Designing a minibinder against a DUF327 protein

The target is a DUF327 domain-containing protein from the Bacillaceae. The binding site is a largely helical patch, with hydrophobic side chains bordered by polar and charged ones.

Target sequence: MKINQDIRIAADKQNIRHQEAPSSAGSFRNAVLKESGQMKVSQLNQMIAELEAAGSRLSRSRNFQDLAKVKGLVKKIVQEAVDYGMQLKESKSWDYQGNSRSHKLIEQIDDKLIVLTEDLVKKEKTAIDILGTVGEIKGMLVNLYI

The starting minibinder, 66 residues long: PTYLAAMIANLIRFTEQQPKAGRRKVRRLLRRTRRLARRVEAGEIDPDAAQREFIRLVDRVFAELD

A model of the two together, with the target as the first chain:
Amino acid sequence: MKINQDIRIAADKQNIRHQEAPSSAGSFRNAVLKESGQMKVSQLNQMIAELEAAGSRLSRSRNFQDLAKVKGLVKKIVQEAVDYGMQLKESKSWDYQGNSRSHKLIEQIDDKLIVLTEDLVKKEKTAIDILGTVGEIKGMLVNLYI
Amino acid sequence: PTYLAAMIANLIRFTEQQPKAGRRKVRRLLRRTRRLARRVEAGEIDPDAAQREFIRLVDRVFAELD
């Protein structure tokens, strides 16, 4: 079969270049899965940086458009982190405890988004409060995919 | 001017920034916020309770915008 033959040829080239595992087929498959996961994590880290920038802008502007941007970015990151977790399940790295932990983290993130709205609306809340809440959300989001 | 009056001004600007699909939802939030402000001015509702209700309305509308 051409597909299987092409996979073996690619694996041989990868092994020569990186001097990896004795099993060519297994080593190639593991290298492809590892590289795909590294690209997804890099994408998620980039989205976290966008969230930090949006949070900084929100702390200064205190307007609903910037709040909508922050909330939208958070939801997008959660979705991408969940998609990454499903790829881990296909690689047999997922366990029962990992799924339960992710659901709890998502619930905590939702609670912090409510706190963020309070930080914006309440007269006594400041830019420091908004930045603090965004920082807490960032930490929880990173925990979803690392 | 009350804190809800400032929020109403902010919501008017936000409505203008929304694409057509989201504008109806933000206008409903704006209408409900004006009602809360009137009830506070009339002494029908405590200002802190009105702020809590406003926060709930904002969170619900933002969940619907996505």

One part of the site runs from the target's Arg62 to Lys71 and includes Phe64. The other runs from Ile114 to Glu124 and includes Val121. The binder meets them with its first and third helices. All structures and effects described here come from computation, not experiment. Each mutant is compared with the parent, meaning the best design so far.

Is the Phe62 to Val mutant worse at binding than the parent? Result: yes, it is predicted to be far worse. In the binder's third helix, Phe62 lies against the target's Phe64, Leu67, Ala68 and Lys71. Valine is probably too short to cover that surface, though the mutant cannot be placed reliably on the target.

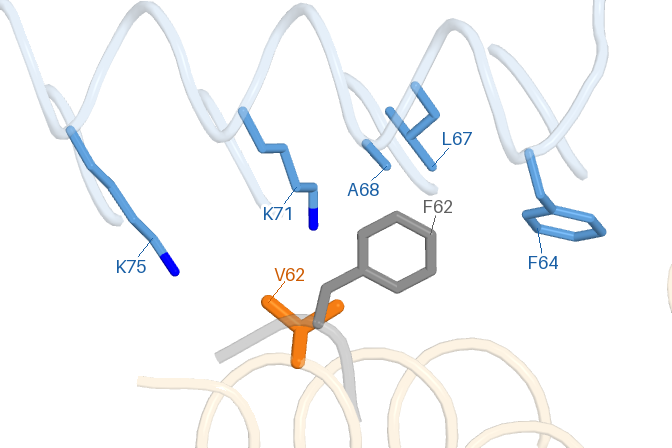
Phe62 to Val, overlaid on the parent's pose near the target's Phe64, Leu67, Ala68 and Lys71, with the old side chain gray, the new one orange and the target's residues blue. In every panel, a dashed line is a polar contact in that particular model; the text goes by what most predictions agree on, which may be fewer bonds.

Is Gln51 to Asn bad news for binding? Result: yes, predicted binding falls. The binder's Gln51, also in the third helix, rests on the target's Val121 and Lys122. Asparagine keeps the amide but is one carbon shorter, so it may not reach them. Its actual position is uncertain.

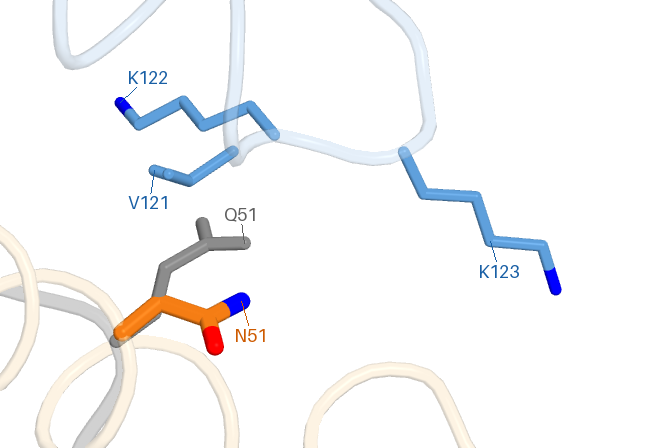
Gln51 to Asn beside the target's Val121, Lys122 and Lys123.

Do Phe54 to Tyr and Phe62 to Leu make a better, worse or equivalent binder? Result: a much worse one, by prediction. The binder's Phe54, in the third helix, touches both Phe64 and Val121 on the target. Tyrosine brings a hydroxyl to that greasy spot, while leucine removes the ring at position 62. Either could be responsible, and no dependable model of the complex emerges.

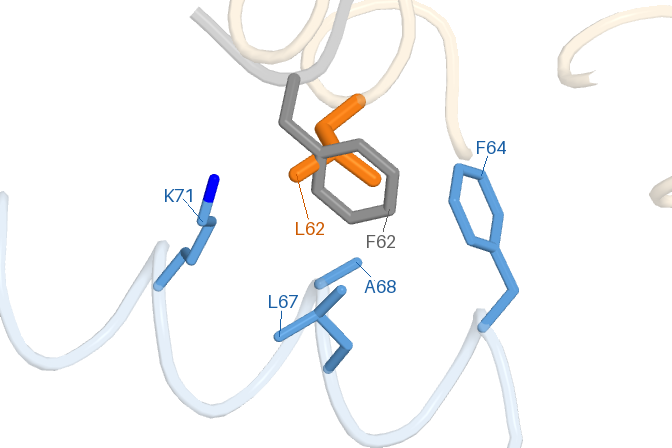
Phe62 to Leu with the target's Phe64, Leu67, Ala68 and Lys71.

Met7 to Ile with Phe62 to Ile: good idea or bad idea? Result: bad idea, as computed binding drops steeply. From the binder's first helix, the flexible Met7 reaches the target's Phe64 and Val121. Isoleucine branches near the backbone and may fit poorly at either position. The new contacts are unknown, but valine, leucine and isoleucine at 62 have now each appeared in a large loss.

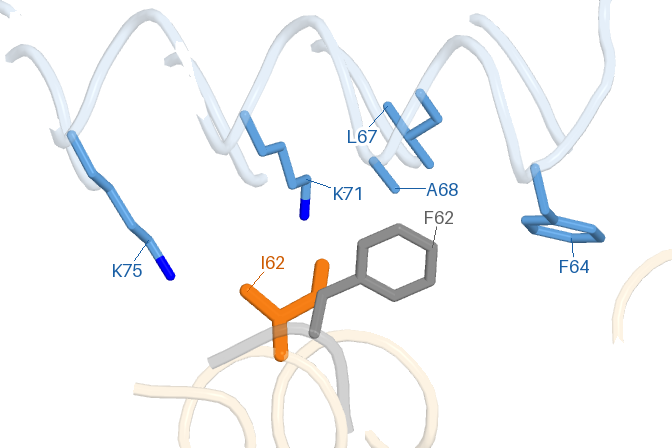
Phe62 to Ile, overlaid on the parent's pose near the target's Phe64, Leu67, Ala68 and Lys71.

Do Tyr3 to Leu and Gln18 to Glu sacrifice binding strength? Result: yes, a great deal of predicted strength. The binder's Tyr3, early in the first helix, hydrogen-bonds to the target's backbone at Val121 and Lys122, which a leucine side chain cannot do. Its loop residue Gln18 bonds to the target's Gln65, and glutamate puts a charge there. With the binding geometry unresolved, the blame cannot be divided.

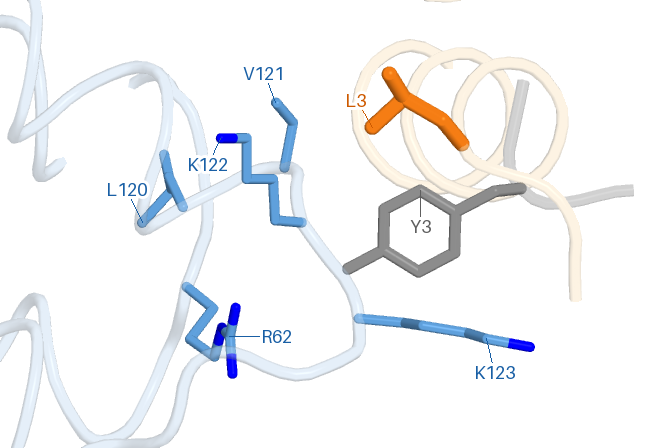
Tyr3 to Leu near the target's Arg62 and Leu120 through Lys123.

How would Asn10 to Leu and Ile55 to Lys change engagement with the target? Result: modelled engagement weakens sharply. Asn10, in the binder's first helix, hydrogen-bonds to the backbone of the target's Arg62 and touches Asn63 and Phe64. Ile55, in the third, sits against the target's Thr117, Glu118 and Val121. The mutant has no trustworthy placement, but losing a hydrogen bond and bringing charge to a hydrophobic contact are both plausible costs.

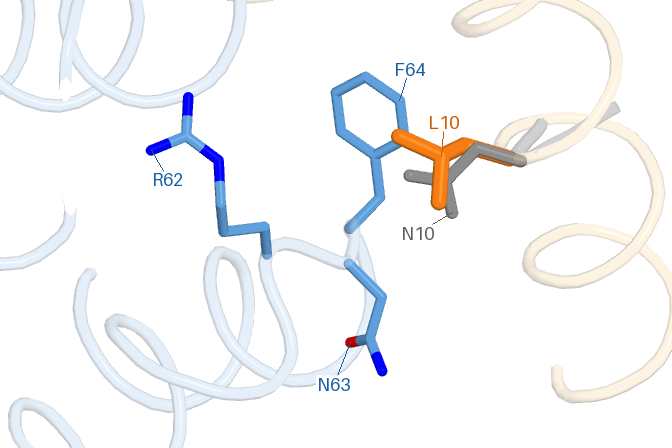
Asn10 to Leu, overlaid on the parent's pose by the target's Arg62, Asn63 and Phe64.

Is a mutant with Tyr3 to Ile and Asn10 to Trp worse than the parent? Result: yes, far worse in the prediction. Both of the original side chains bond to the target's backbone. Isoleucine cannot, and tryptophan may be too bulky for the space asparagine occupies. Where they end up is unclear.

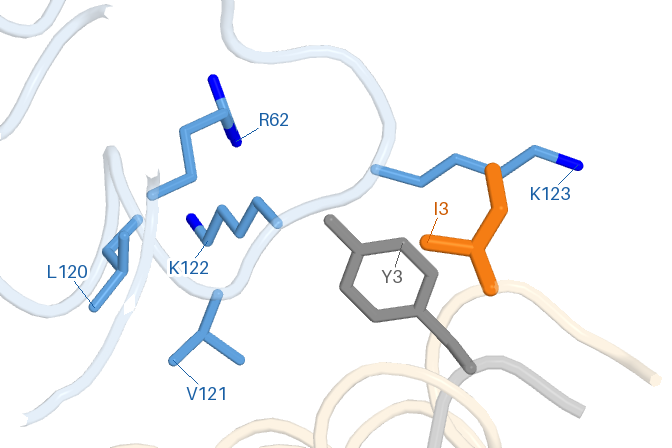
Tyr3 to Ile, overlaid on the parent's pose near the target's Arg62 and Leu120 through Lys123.

Are Leu11 to Lys and Ile55 to Met bad news for binding? Result: yes, a large loss is expected. Leu11, in the binder's first helix, helps surround the target's Phe64, and lysine would bring a charge up to that ring. Methionine at 55 stays hydrophobic but changes shape. Neither is tested alone, and the complex is too uncertain to show which matters.

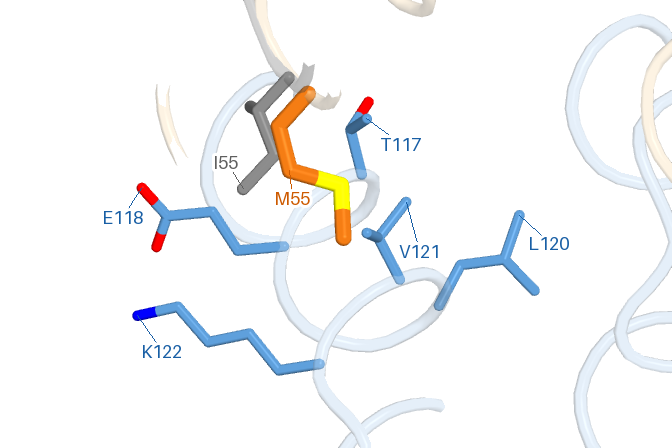
Ile55 to Met, overlaid on the parent's pose by the target's Thr117, Glu118 and Val121.

Do Asn10 to Leu and Ile55 to Trp give a better, worse or equivalent binder? Result: a worse predicted binder. Leucine again gives up the bond to the target's Arg62 backbone. The loss is milder than when it was paired with Lys55, suggesting that a large ring suits the surface around the target's Val121 better than lysine does. No firm pose is available to support that reading.

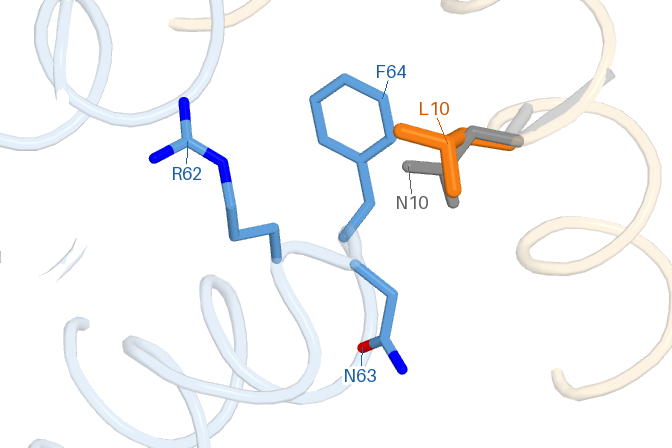
Asn10 to Leu, overlaid on the parent's pose next to the target's Arg62, Asn63 and Phe64.

Leu11 to Glu with Phe62 to Ala: good idea or bad idea? Result: bad idea, with a large fall in predicted affinity. Both binder positions touch the target's Phe64 in the parent. One becomes charged and the other shrinks to a methyl group, which probably strips away hydrophobic cover, although the mutant's arrangement remains undetermined.

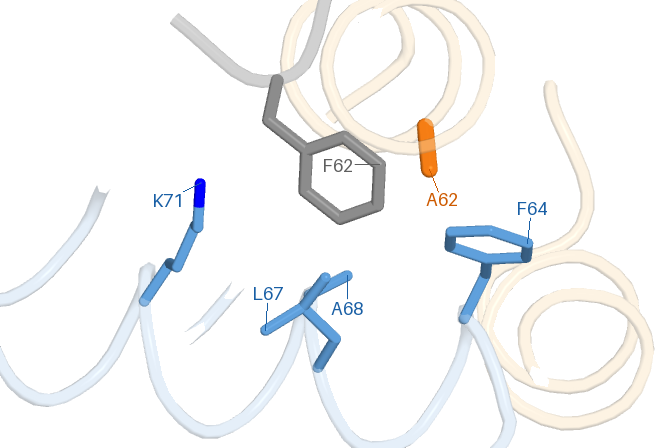
Phe62 to Ala, overlaid on the parent's pose with the target's Phe64, Leu67, Ala68 and Lys71.

Do Asn10 to Phe and Ala63 to Gly sacrifice binding strength? Result: yes, computed strength is greatly reduced. Phenylalanine cannot reproduce the asparagine's hydrogen bond. The binder's Ala63 only grazes the target's Lys75, but glycine could loosen the third helix. Both explanations are tentative, since the binder finds no convincing position.

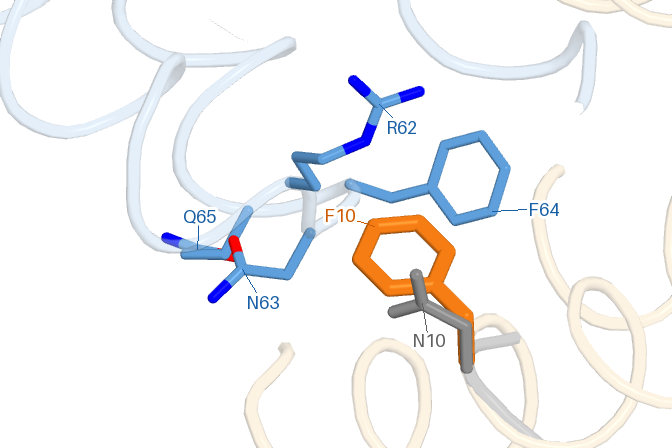
Asn10 to Phe, overlaid on the parent's pose near the target's Arg62 through Gln65.

How would Tyr3 to Val and Phe14 to Arg change engagement? Result: predicted engagement is much weaker. Phe14, in the binder's first helix, covers the target's Phe64, Gln65 and Ala68. Arginine puts a charge on that patch, while valine lacks the tyrosine's reach and hydroxyl. Either may hurt, and the new contacts cannot be read reliably.

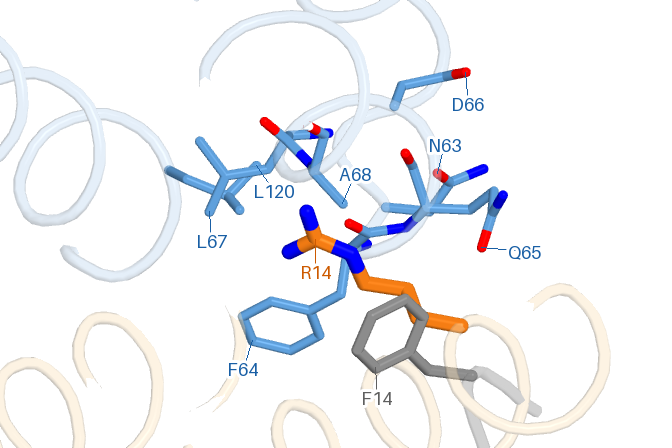
Phe14 to Arg, overlaid on the parent's pose among the target's Phe64, Gln65, Ala68 and their neighbors.

Is a mutant with Tyr3 to Trp and Phe14 to Leu worse than the parent? Result: yes, it is predicted to be worse, though by less than the previous mutant. Tryptophan keeps a ring and a hydrogen-bond donor, and leucine keeps position 14 hydrophobic. That may soften the loss, but this pose is also doubtful.

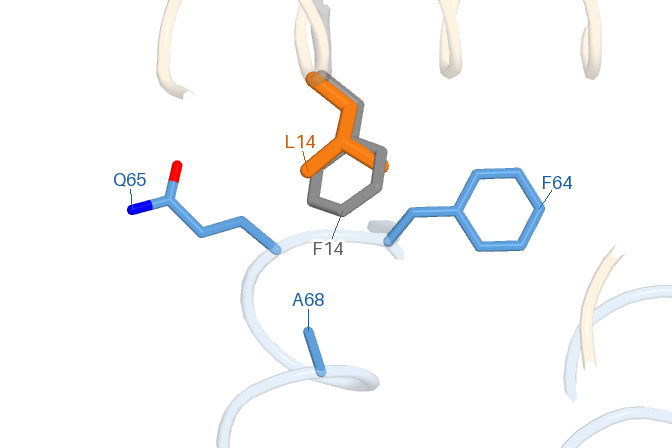
Phe14 to Leu against the target's Phe64, Gln65 and Ala68.

Is Gly43 to Ser bad news for binding? Result: no, it is very good news, with a large predicted gain. Position 43 lies in a binder loop and has no lasting contact with the target before or after. Elsewhere, the binder's Tyr3 gains hydrogen bonds to the target's Arg62 and the Leu120 backbone, while Met7 loses touch with Val121 and Gln17 with Gln65. Serine may restrain the loop and adjust how the helices sit, but the contacts do not establish a cause. This mutant becomes the parent.

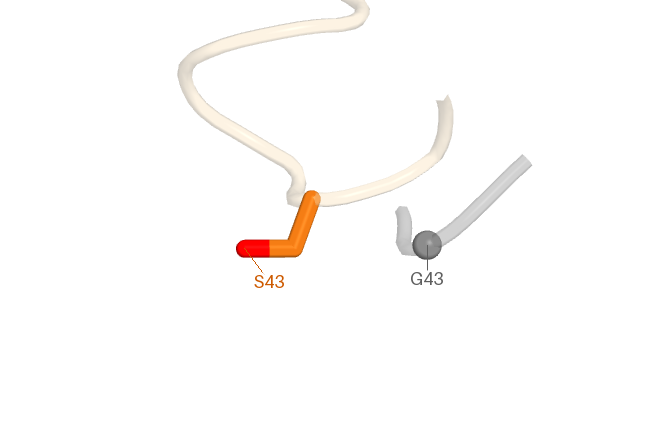
Gly43 to Ser, with the old binder overlaid on the new pose and no target residue near enough to draw.

Do Tyr3 to Arg and Asp59 to Leu make a better, worse or equivalent binder? Result: a better predicted binder. Arg3 keeps the hydrogen bond to the target's Leu120 backbone and adds one to that of Val121. It loses the bond to the target's Arg62 and now sits close to that like charge.

In the third helix, Asp59 had a salt bridge to the target's Lys71 and a hydrogen bond to Thr117. Leu59 trades these for nonpolar contact with Ile114 and Thr117. The binder's Met7 also regains Val121, and Asn10 gains contact with Asn63 and a bond to the Phe64 backbone. Backbone bonding and extra hydrophobic cover may outweigh the losses, though neither replacement can be credited alone. Both join Ser43 in the new parent.

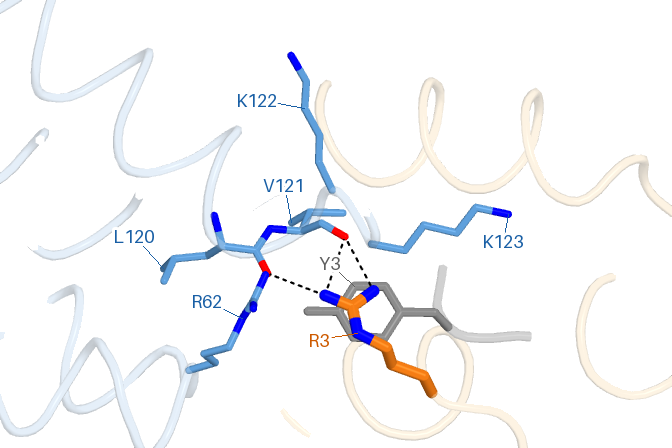
Tyr3 to Arg with the target's Arg62 and Leu120 through Lys123.

Asn10 to Asp with Gln51 to Glu: good idea or bad idea? Result: neither, really, as predicted binding holds about steady. Asp10 keeps the asparagine's contacts, including the bond to the target's Phe64 backbone. Glu51 retains contact with Lys122 and a bond to the Lys123 backbone, but loses Val121 and lies near the like-charged Glu124. The binder's Met7 picks up Leu120. Preserving size and backbone bonds may be why little changes, and the parent stays.

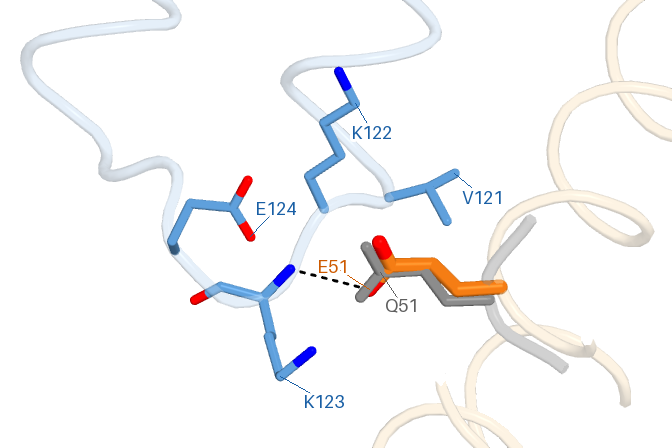
Gln51 to Glu beside the target's Val121, Lys122, Lys123 and Glu124.

The best design overall carries Gly43 to Ser, Tyr3 to Arg and Asp59 to Leu. It is predicted to bind far better than the starting design, and its interface is modelled with confidence.

Final sequence: PTRLAAMIANLIRFTEQQPKAGRRKVRRLLRRTRRLARRVEASEIDPDAAQREFIRLVLRVFAELD

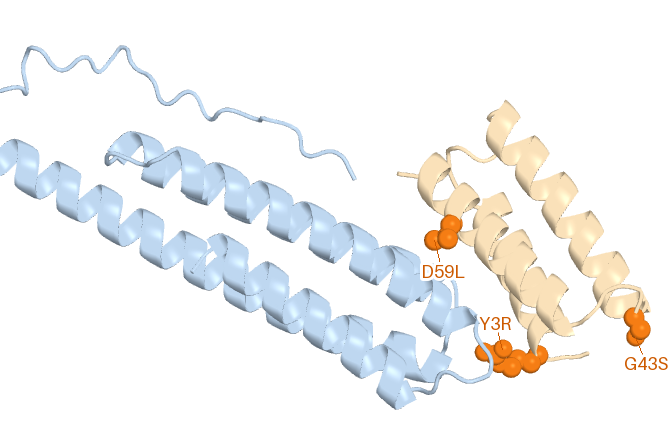
The final complex, with the target pale blue, the binder pale orange and the side chains that differ from the start shown as orange spheres.

So what does this target want? The predictions favor a hydrophobic enclosure for its Phe64, built from the binder's Met7, Leu11, Phe14, Phe54, Val58 and Phe62. Met7, Phe54 and Ile55 cover the target's Val121, and leucine at 59 extends the nonpolar surface toward Ile114. The clearest case is for keeping the ring at binder position 62, where a smaller residue was tested alone.

At the edges, the predictions favor side chains that can hydrogen-bond to the target's backbone: arginine or tyrosine at binder position 3, a small polar residue such as asparagine or aspartate at 10, and one of glutamine's length at 51. Away from the interface, they prefer serine to glycine at 43. They argue against shortening 51 or 62, putting purely hydrophobic residues at 3 or 10, and placing charges at 11, 14 or 55, although most of these warnings rest on paired replacements with uncertain poses.